A glutamate in a loop of the bacterial large ribosomal subunit protein bL9 sat at the heart of this site, flanked by a methionine and a second glutamate. The binder was an antibody Fv, numbered here sequentially along each chain.

Target sequence: MKVILLKDVKGLGKKDDVVNASDGYARNYLIPRGLGVEATESSIRQLKEKKRMEEEKKAREKKEAQDLAQRLNSTGVVIKVKAGNDKIFGSVTSKEIAEKLKEQHGIDVDKRKIMLEEPIKYLGTFYVDVWLYPEVTAKLKVVIEGE

Starting design: VH: QVQLQQSGADLVRPGASVKLSCTASGFTLTGYPIHWVKQRPEQGLEWIGRILFGHGDTKYAPKFQDKATLTADTSSNTAYLQLSSLTSEDTAVYYCGRITPDASWGQGTTLTVSS VL: DIVMTQSQKLMSTSVGDRVSITCKASQIVEDRVAWYQQKPGQSPKPLIYLTEYRHTGVPDRFTGSGSGTDFTLTINNVQSDDLADYFCLQIEQYPYTFGAGTKLELK

The two are predicted to dock like this:
């Protein structure tokens, strides 16, 4: 019989696959253990529609991330701080970068996605990668200036 | 993407010094930390340190503070690792690289220290 | 220094399997762990940054998870091309430290 897998099953398939299994294997192992359900014409159709909607959602999310990356690649933030020579008092973190993106450009980015390895402690120009979506990363210019 | 080209293999005598290079093409390294890593045969990876390209600020692992000196030349887009007072323990492959989602590493430089 | 322990030195698997490689930090490192793949004669290849973010070009069958001190690299649907050494790296504090590595081989 055809079975829709509810979980990955080694040697048979992945979650949401429609697979052929013997009636005994399906009725005595897969279904009772919550690993699959009998595939009907209706349930297969519903699964295909669910997958189609998921693919459309992912494509939309990726497109939105690509548009944001394009904005971030052409945008810079300027952060003015008190400094001695070229070393600042304190440091600039991803939190402050995210705040300045909101203030200066109206761009909301989760600070955890601003991939700053360490707090910035110097005046000058820095570039920080911003992870937006799988395969979509922006390179944000961060200018640290003295007051 | 950043392409990092490292200097070629080198064979040196114990007690000498050597300077390994790491040059970026296609992008400027200014504003990025550049990391150096040592790998000995049949051993894991050891972080040596990093330099903030453009500013010259360095951090070193304690075991490399008296062994390694990191410098950079922004005009040639090149980072350098100098190793001093070489011993057989310095025989290794040395890598330069960035630690970011879109980073790449150099191909490595094999250093052999032999009496 | 933070010690990163990969208790599995060698793992044998088959094509199509799901494999989990573990890494334990000697103290809390939050989410600041990276994963690297190294094939014989090649430089280390970044796989995962900050526990879960895949490096550009890394197949989605590679996933990272964990928090605090316990971290896992999971390879779904293992391919023959995945035969390599795998290293974790903590980037919470200097000096950055790598795990000793886990070698993945086919049966």
């Amino acid at each position: 019989m055809k079975v829709i897998l509810l979980k990955d099953v080694k040697g048979l398939g992945k979650k949401d696959d429609v697979v052929n299994a013997s009636d005994g294997y399906a009725r005595n192992y897969l279904i009772p253990r919550g690993l699959g359900v009998e595939a009907t014409e209706s349930s297969i159709r519903q699964l295909k529609e669910k997958k189609r909607m998921e693919e459309e959602k992912k494509a939309r999310e990726k497109k939105e991330a690509q548009d944001l990356a394009q904005r971030l690649n052409s945008t810079g933030v300027v952060i003015k701080v008190k400094a001695g020579n070229d070393k600042i008092f304190g440091s600039v973190t991803s939190k402050e970068i995210a705040e300045k993106l909101k203030e200066q450009h109206g761009i909301d980015v989760d600070k955890r996605k601003i991939m700053l390895e360490e707090p910035i402690k110097y005046l000058g120009t820095f570039y920080v990668d911003v992870w937006l979506y799988p395969e979509v990363t922006a390179k944000l210019k961060v200018v640290i200036e003295g007051e | 993407q950043v392409q990092l080209q490292q200097s070629g293999a080198d064979l040196v005598r114990p007690g000498a010094s050597v300077k390994l290079s790491c040059t970026a093409s296609g992008f400027t390294l200014t504003g990025y930390p550049i990391h150096w890593v040592k790998q000995r045969p049949e051993q894991g990876l050891e972080w040596i340190g990093r330099i903030l390209f453009g500013h010259g600020d360095t951090k070193y692992a304690p075991k490399f503070q008296d062994k390694a000196t990191l410098t950079a030349d922004t005009s040639s887009n090149t980072a350098y690792l100098q190793l001093s007072s070489l011993t057989s323990e310095d025989t290794a492959v040395y890598y330069c690289g960035r630690i970011t989602p879109d980073a790449s590493w150099g191909q490595g430089t094999t250093l052999t220290v032999s009496s | 220094d933070i010690v990163m322990t990969q208790s599995q030195k060698l793992m044998s698997t088959s094509v199509g399997d799901r494999v989990s490689i573990t890494c334990k930090a000697s103290q809390i490192v939050e989410d600041r762990v990276a994963w690297y793949q190294q094939k014989p004669g090649q430089s280390p290849k970044p796989l995962i940054y900050l526990t879960e973010y895949r490096h550009t070009g890394v197949p989605d069958r590679f996933t990272g998870s964990g928090s605090g001190t316990d971290f896992t690299l999971t390879i779904n649907n293992v391919q023959s091309d995945d035969l390599a050494d795998y290293f974790c790296l903590q980037i919470e504090q200097y000096p950055y430290t790598f795990g000793a590595g886990t070698k993945l081989e086919l049966k």

All structures and outcomes below were computed, and none was checked by experiment. Binder residues carry the label VH or VL; unlabelled residues belong to the target.

At the start, that glutamate, Glu117, formed hydrogen bonds with VH His35 and, through its backbone, VL Arg32. Its neighbour Glu118 made a salt bridge with VH Arg50. Met115 and Trp131 lay against CDR-H3 and CDR-L2, while Tyr122 and Phe126 met CDR-H2. Each variant was built on the running best and compared with it.

VH R50Y with VL H55K sharply decreased predicted affinity. VH Arg50 in CDR-H2 had paired with Glu118, which the neutral tyrosine only grazed. VL His55 had merely brushed Glu135, and the lysine found no lasting partner. The lost salt bridge seemed the likelier cause, although the mutations were not separated.

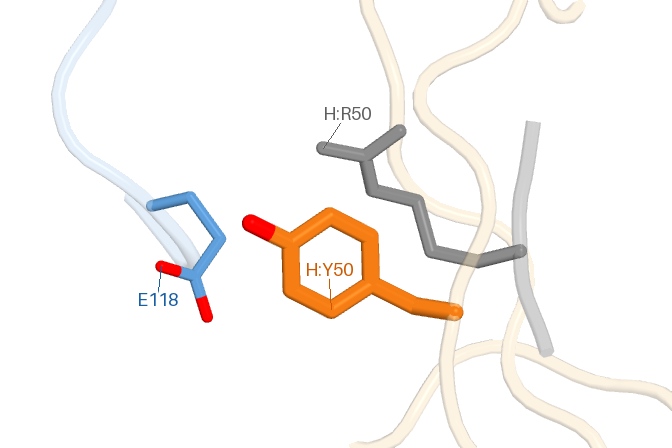
VH R50Y beside Glu118, with the old side chain in gray, the new one in orange and the target in blue. Each close-up shows one of several predicted models, with close polar atoms joined by dashes; the text follows the consensus of the predictions, so the two can differ.

VH Y32W/H55V was predicted to impair binding. In CDR-H1, the tryptophan extended the tyrosine's contact with Tyr127 to Leu116, Phe126 and Val128. In CDR-H2, however, valine kept only Tyr122, giving up the histidine's contact with Phe126 and its hydrogen bond to the Leu123 backbone. VH Asp57 also lost its bond to Tyr122. These losses may have outweighed the added packing.

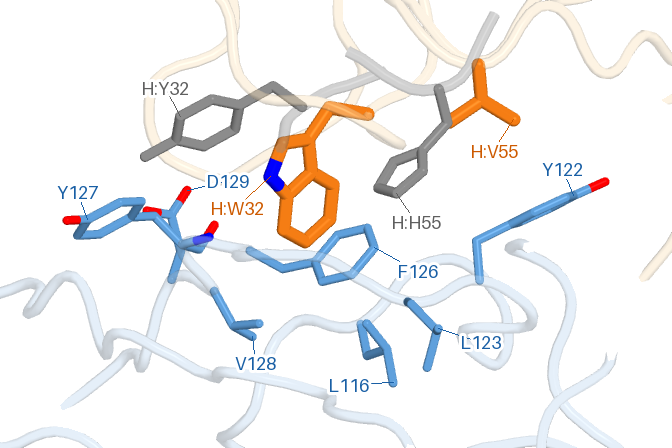
VH Y32W/H55V with Leu116, Tyr122, Leu123, Phe126 and Tyr127.

VH P101F with VL Y94N left predicted affinity about the same. The CDR-H3 proline had rested on Met115 and Trp131; phenylalanine rested on Met115 and Asp129. The shorter asparagine in CDR-L3 dropped the tyrosine's hydrogen bond to Glu118, but VH Lys59 gained a salt bridge to that glutamate, perhaps compensating.

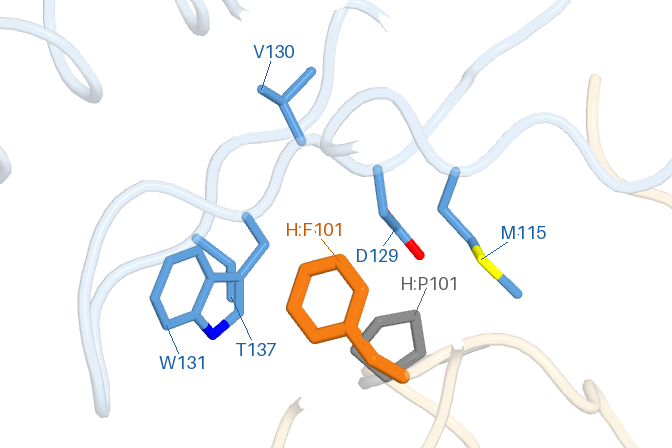
VH P101F with Met115, Asp129 and Trp131.

VH Y32D with VL Y49P was expected to make little difference. The VH tyrosine had lain against Tyr127 and the VL framework tyrosine against Met115, and neither replacement kept a steady contact. New links joined VH Asp102 to Lys139 and VL Tyr96 to Glu117. Either the two rings contributed little or these polar gains offset their removal.

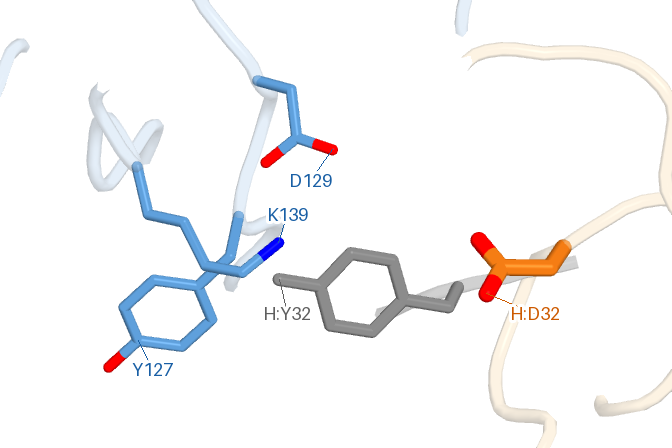
VH Y32D with Tyr127, Asp129 and Lys139.

VL D31G/Y94L was a poorer predicted binder. Leucine, which has no hydroxyl, exchanged the tyrosine's hydrogen bond to Glu118 for packing against Glu117. Glycine replaced an unengaged CDR-L1 aspartate and just reached Arg112. The Fv shifted on the target, and VL Arg32 lost its bond to the Glu117 backbone, so the cost may have come from the wider rearrangement.

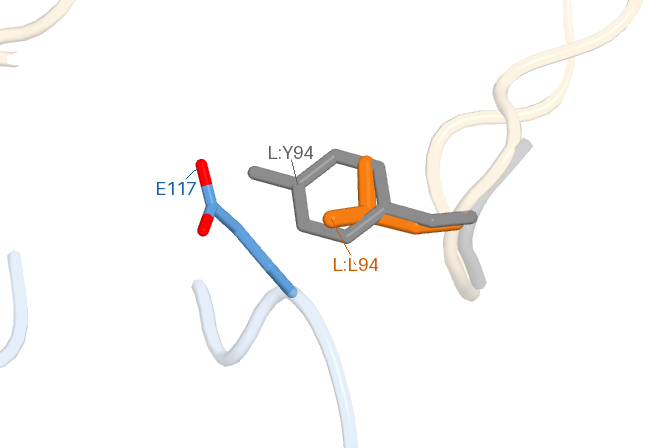
VL Y94L beside Glu117, with the old binder laid onto the new pose.

VH R50H with VL R32H was expected to hurt binding badly. The VH arginine had held the Glu118 side chain and the VL arginine the Glu117 backbone. The variant could not be placed reliably, so its contacts were unknown. Histidine is shorter than arginine and mostly uncharged, which plausibly made it a poor substitute around this acidic loop.

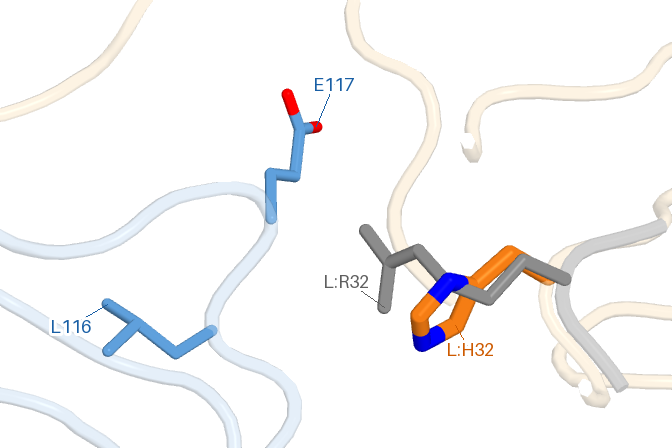
VL R32H with Leu116 and Glu117, the variant laid onto the earlier design's pose.

With VH L52Y and VL R32F, predicted affinity decreased steeply. VH Leu52 had leaned on Tyr122, and VL Arg32 had bonded to the Glu117 backbone. No dependable arrangement emerged for the new rings. A phenylalanine side chain cannot donate that hydrogen bond, though the VH tyrosine could also have contributed.

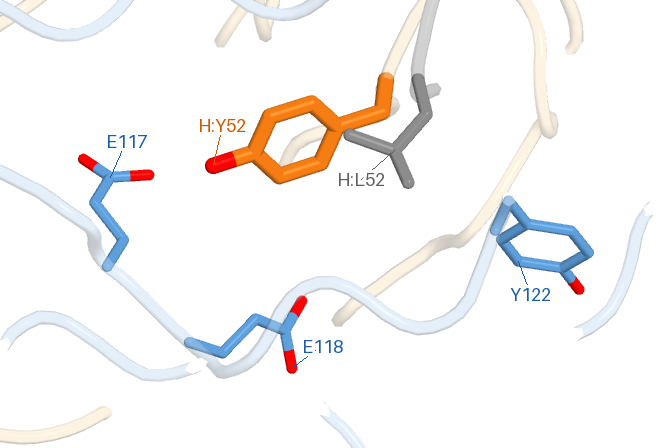
VH L52Y with Glu117, Glu118 and Tyr122.

VH R50Q with VL Y49F was a far poorer predicted binder. Its position on the target was uncertain, but glutamine lacks the charge that had paired with Glu118, whereas phenylalanine retains the ring that had touched Met115. Since even proline had been tolerated at VL position 49, suspicion again fell on the loss of VH Arg50.

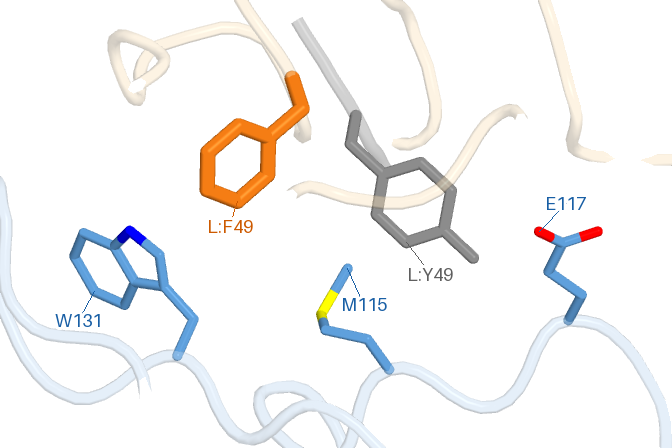
VL Y49F with Met115, Glu117 and Trp131.

VH L52W/T100F increased predicted affinity and became the running best. Where leucine had touched Tyr122, tryptophan lay against Glu118 and Phe126 and hydrogen-bonded to the glutamate. In CDR-H3, phenylalanine gave up the threonine's bond to Asp129 and spread across Met115, Leu116 and Glu117. VL Arg32 also added a bond to the Leu116 backbone. The large rings probably suited this loop because even glutamates offer nonpolar carbon for packing. Both mutations were carried forward.

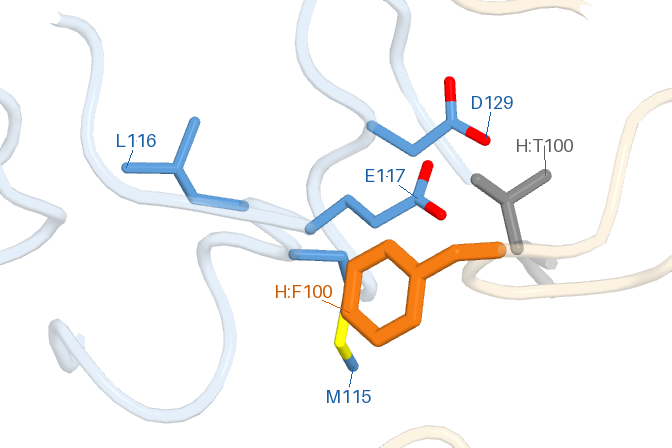
VH T100F with Met115, Leu116, Glu117 and Asp129.

VH W52L/F100N was predicted to impair binding severely. Leucine went back to Tyr122, abandoning the tryptophan's hold on Glu118 and Phe126. The small, polar asparagine reached only Met115 of the phenylalanine's partners, and VL Arg32 lost its bond to Leu116. This supported the value of covering the loop without showing which ring mattered more.

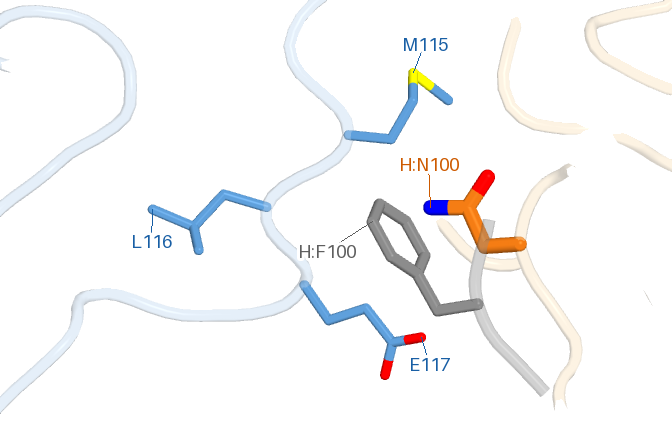
VH F100N with Met115, Leu116 and Glu117.

Predicted affinity decreased with VL R32L/L50V. VL Arg32 had bonded to the backbone of both Leu116 and Glu117, while leucine in its place made no stable contact. In CDR-L2, valine still touched Met115 as VL Leu50 had. The missing backbone bonds therefore offered the simpler explanation.

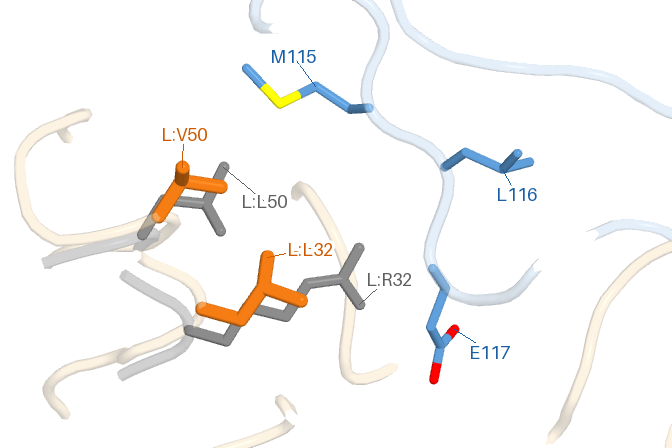
VL R32L/L50V with Met115, Leu116 and Glu117.

VH H55Y with VL Y53K was predicted to improve binding, and both mutations entered the running best. The VH histidine had still touched Tyr122 and Phe126 but no longer bonded to the Leu123 backbone; tyrosine kept that packing and restored the bond, perhaps through its longer reach. The VL lysine lost the old tyrosine's hydrogen bond to Lys113, but stayed against Trp131 and added Met115, surfaces that could suit its long carbon chain. Neither mutation could be credited alone.

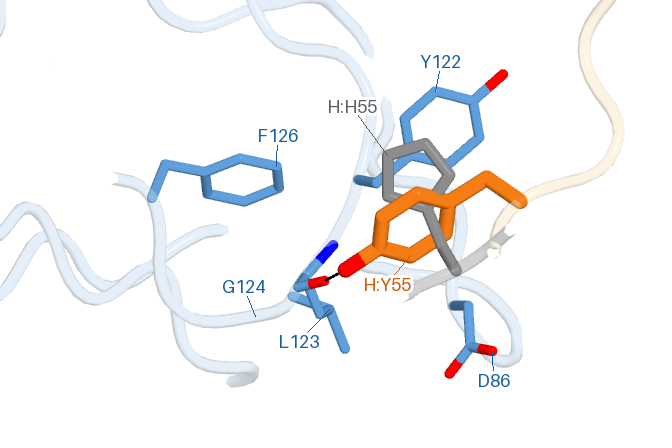
VH H55Y with Tyr122, Leu123 and Phe126.

VH G31T/P33Y was expected to hurt binding. Threonine only skimmed Tyr127, much as glycine had skimmed Phe126. Tyrosine extended the proline's contact with Glu117 to Glu118, while VH Trp52 lost both its packing and its hydrogen bond there. The bulkier CDR-H1 residue appeared to compete with its neighbour for the same space.

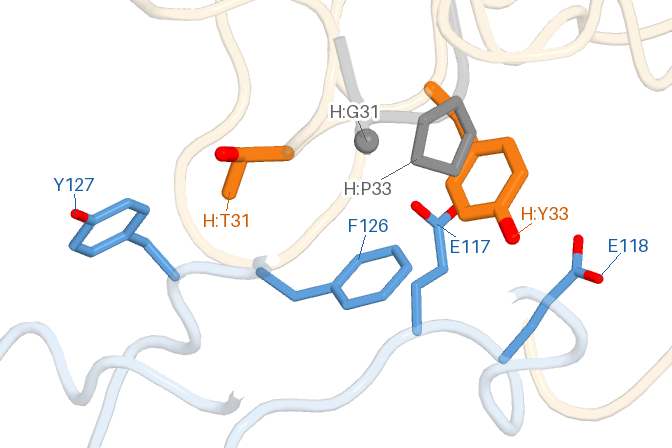
VH G31T/P33Y with Glu117, Glu118, Phe126 and Tyr127.

VH P33Y with VL E52S also gave a poorer predicted binder. Neither glutamate nor serine at VL position 52 engaged the target. The tyrosine again covered Glu117 and Glu118, VH Trp52 again lost Glu118, and VH Tyr55 came away from Phe126. The same result with a different partner mutation pointed to crowding by VH Tyr33.

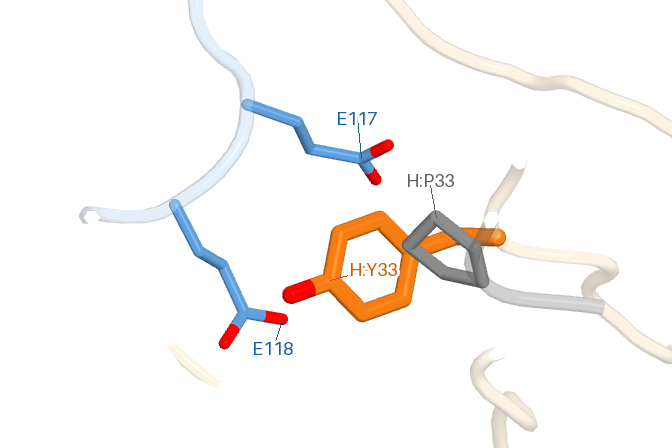
VH P33Y with Glu117 and Glu118.

For VH I99V with VL Y96R, predicted affinity was essentially unchanged. Valine made glancing contact with Glu117, where isoleucine had no steady partner. In CDR-L3, arginine turned the tyrosine's hydrogen bond to Glu117 into a salt bridge, while VL Lys53 lost Met115. Burying a charge means stripping water from it, which may have cancelled the benefit of the new pair.

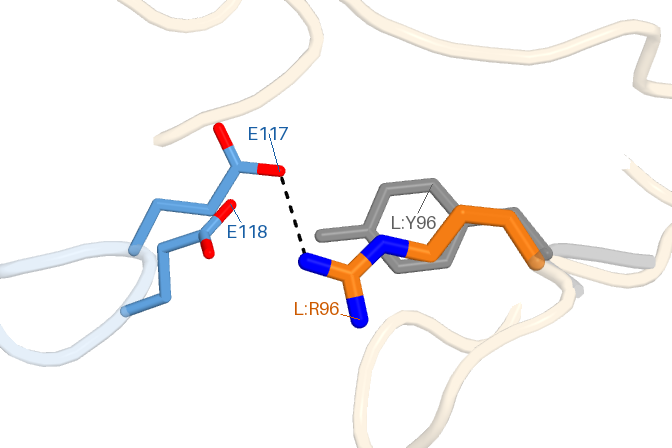
VL Y96R with Glu117 and Glu118.

VH W52L/F100P greatly decreased predicted affinity. It removed the rings that had covered Met115 through Glu118 and Phe126, and no trustworthy model of the new contacts resulted. Proline offers much less surface than phenylalanine and restricts the backbone, so it may also have distorted CDR-H3.

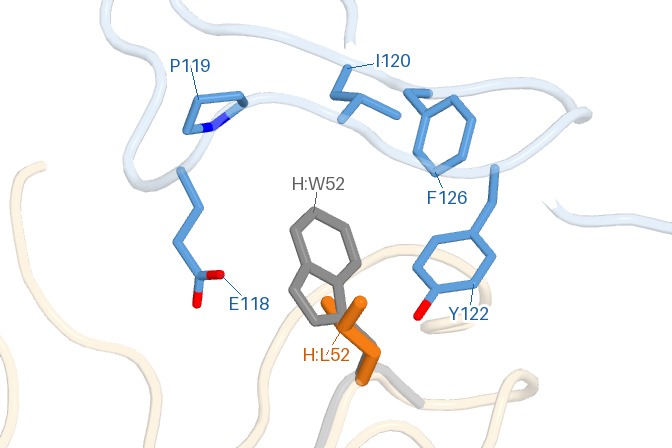
VH W52L with Glu118, Tyr122 and Phe126, the variant laid onto the earlier design's pose.

VH W52I with VL Y94S was expected neither to help nor to hurt appreciably. Isoleucine scarcely reached Glu118 and left Phe126, and serine gave up the tyrosine's hydrogen bond and packing at Glu118. The contacts did not explain why this cost so little. The result suggested that VH Trp52 was dispensable, and that losing VH Phe100 had mattered more when both were replaced.

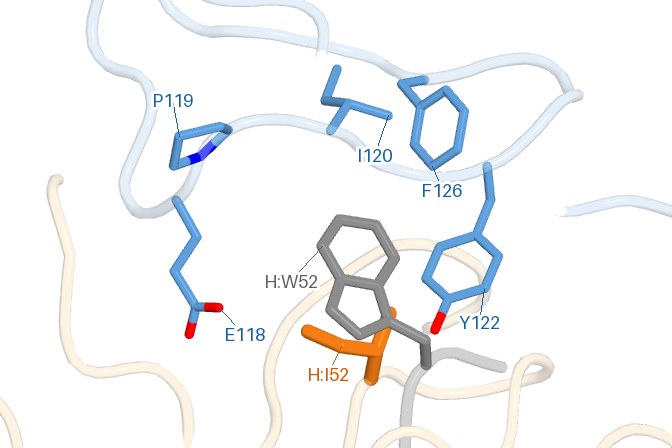
VH W52I with Glu118, Tyr122 and Phe126.

The best design overall carried VH L52W/H55Y/T100F and VL Y53K. It was a better predicted binder than the start, with an interface modelled at moderate confidence.

Final design: VH: QVQLQQSGADLVRPGASVKLSCTASGFTLTGYPIHWVKQRPEQGLEWIGRIWFGYGDTKYAPKFQDKATLTADTSSNTAYLQLSSLTSEDTAVYYCGRIFPDASWGQGTTLTVSS VL: DIVMTQSQKLMSTSVGDRVSITCKASQIVEDRVAWYQQKPGQSPKPLIYLTEKRHTGVPDRFTGSGSGTDFTLTINNVQSDDLADYFCLQIEQYPYTFGAGTKLELK

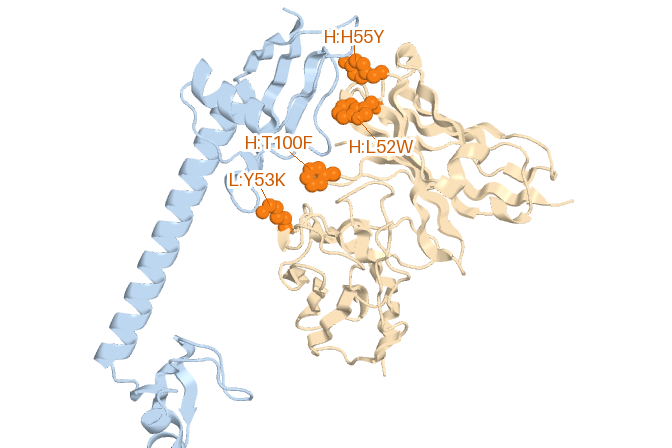
The whole final complex, with the target in pale blue, the binder in pale orange and the side chains changed from the start as orange spheres.

Taken together, the predictions favored a binder that held the loop from Met115 to Glu118 with two arginines and a broad hydrophobic ring. VH Arg50 supplied a positive charge for Glu118, VL Arg32 supplied hydrogen bonds to the backbone of Leu116 and Glu117, and VH Phe100 covered Met115 through Glu117. Every variant that replaced one of these was a poorer predicted binder, although mutations always came in pairs and individual roles remained inferences. Beside that core, the predictions favored a ring able to hydrogen-bond at VH position 55, with tyrosine meeting Tyr122, Phe126 and the Leu123 backbone, accompanied by VL Lys53 against Met115 and Trp131.

There was more latitude at VH position 52, where isoleucine could stand in for tryptophan, and at VL position 94, where small polar residues were tolerated. An extra salt bridge from VL position 96 brought no clear predicted gain. The changes to avoid, on these predictions, were neutral replacements for either arginine, asparagine or proline in place of VH Phe100, and a bulky ring in place of the compact VH Pro33.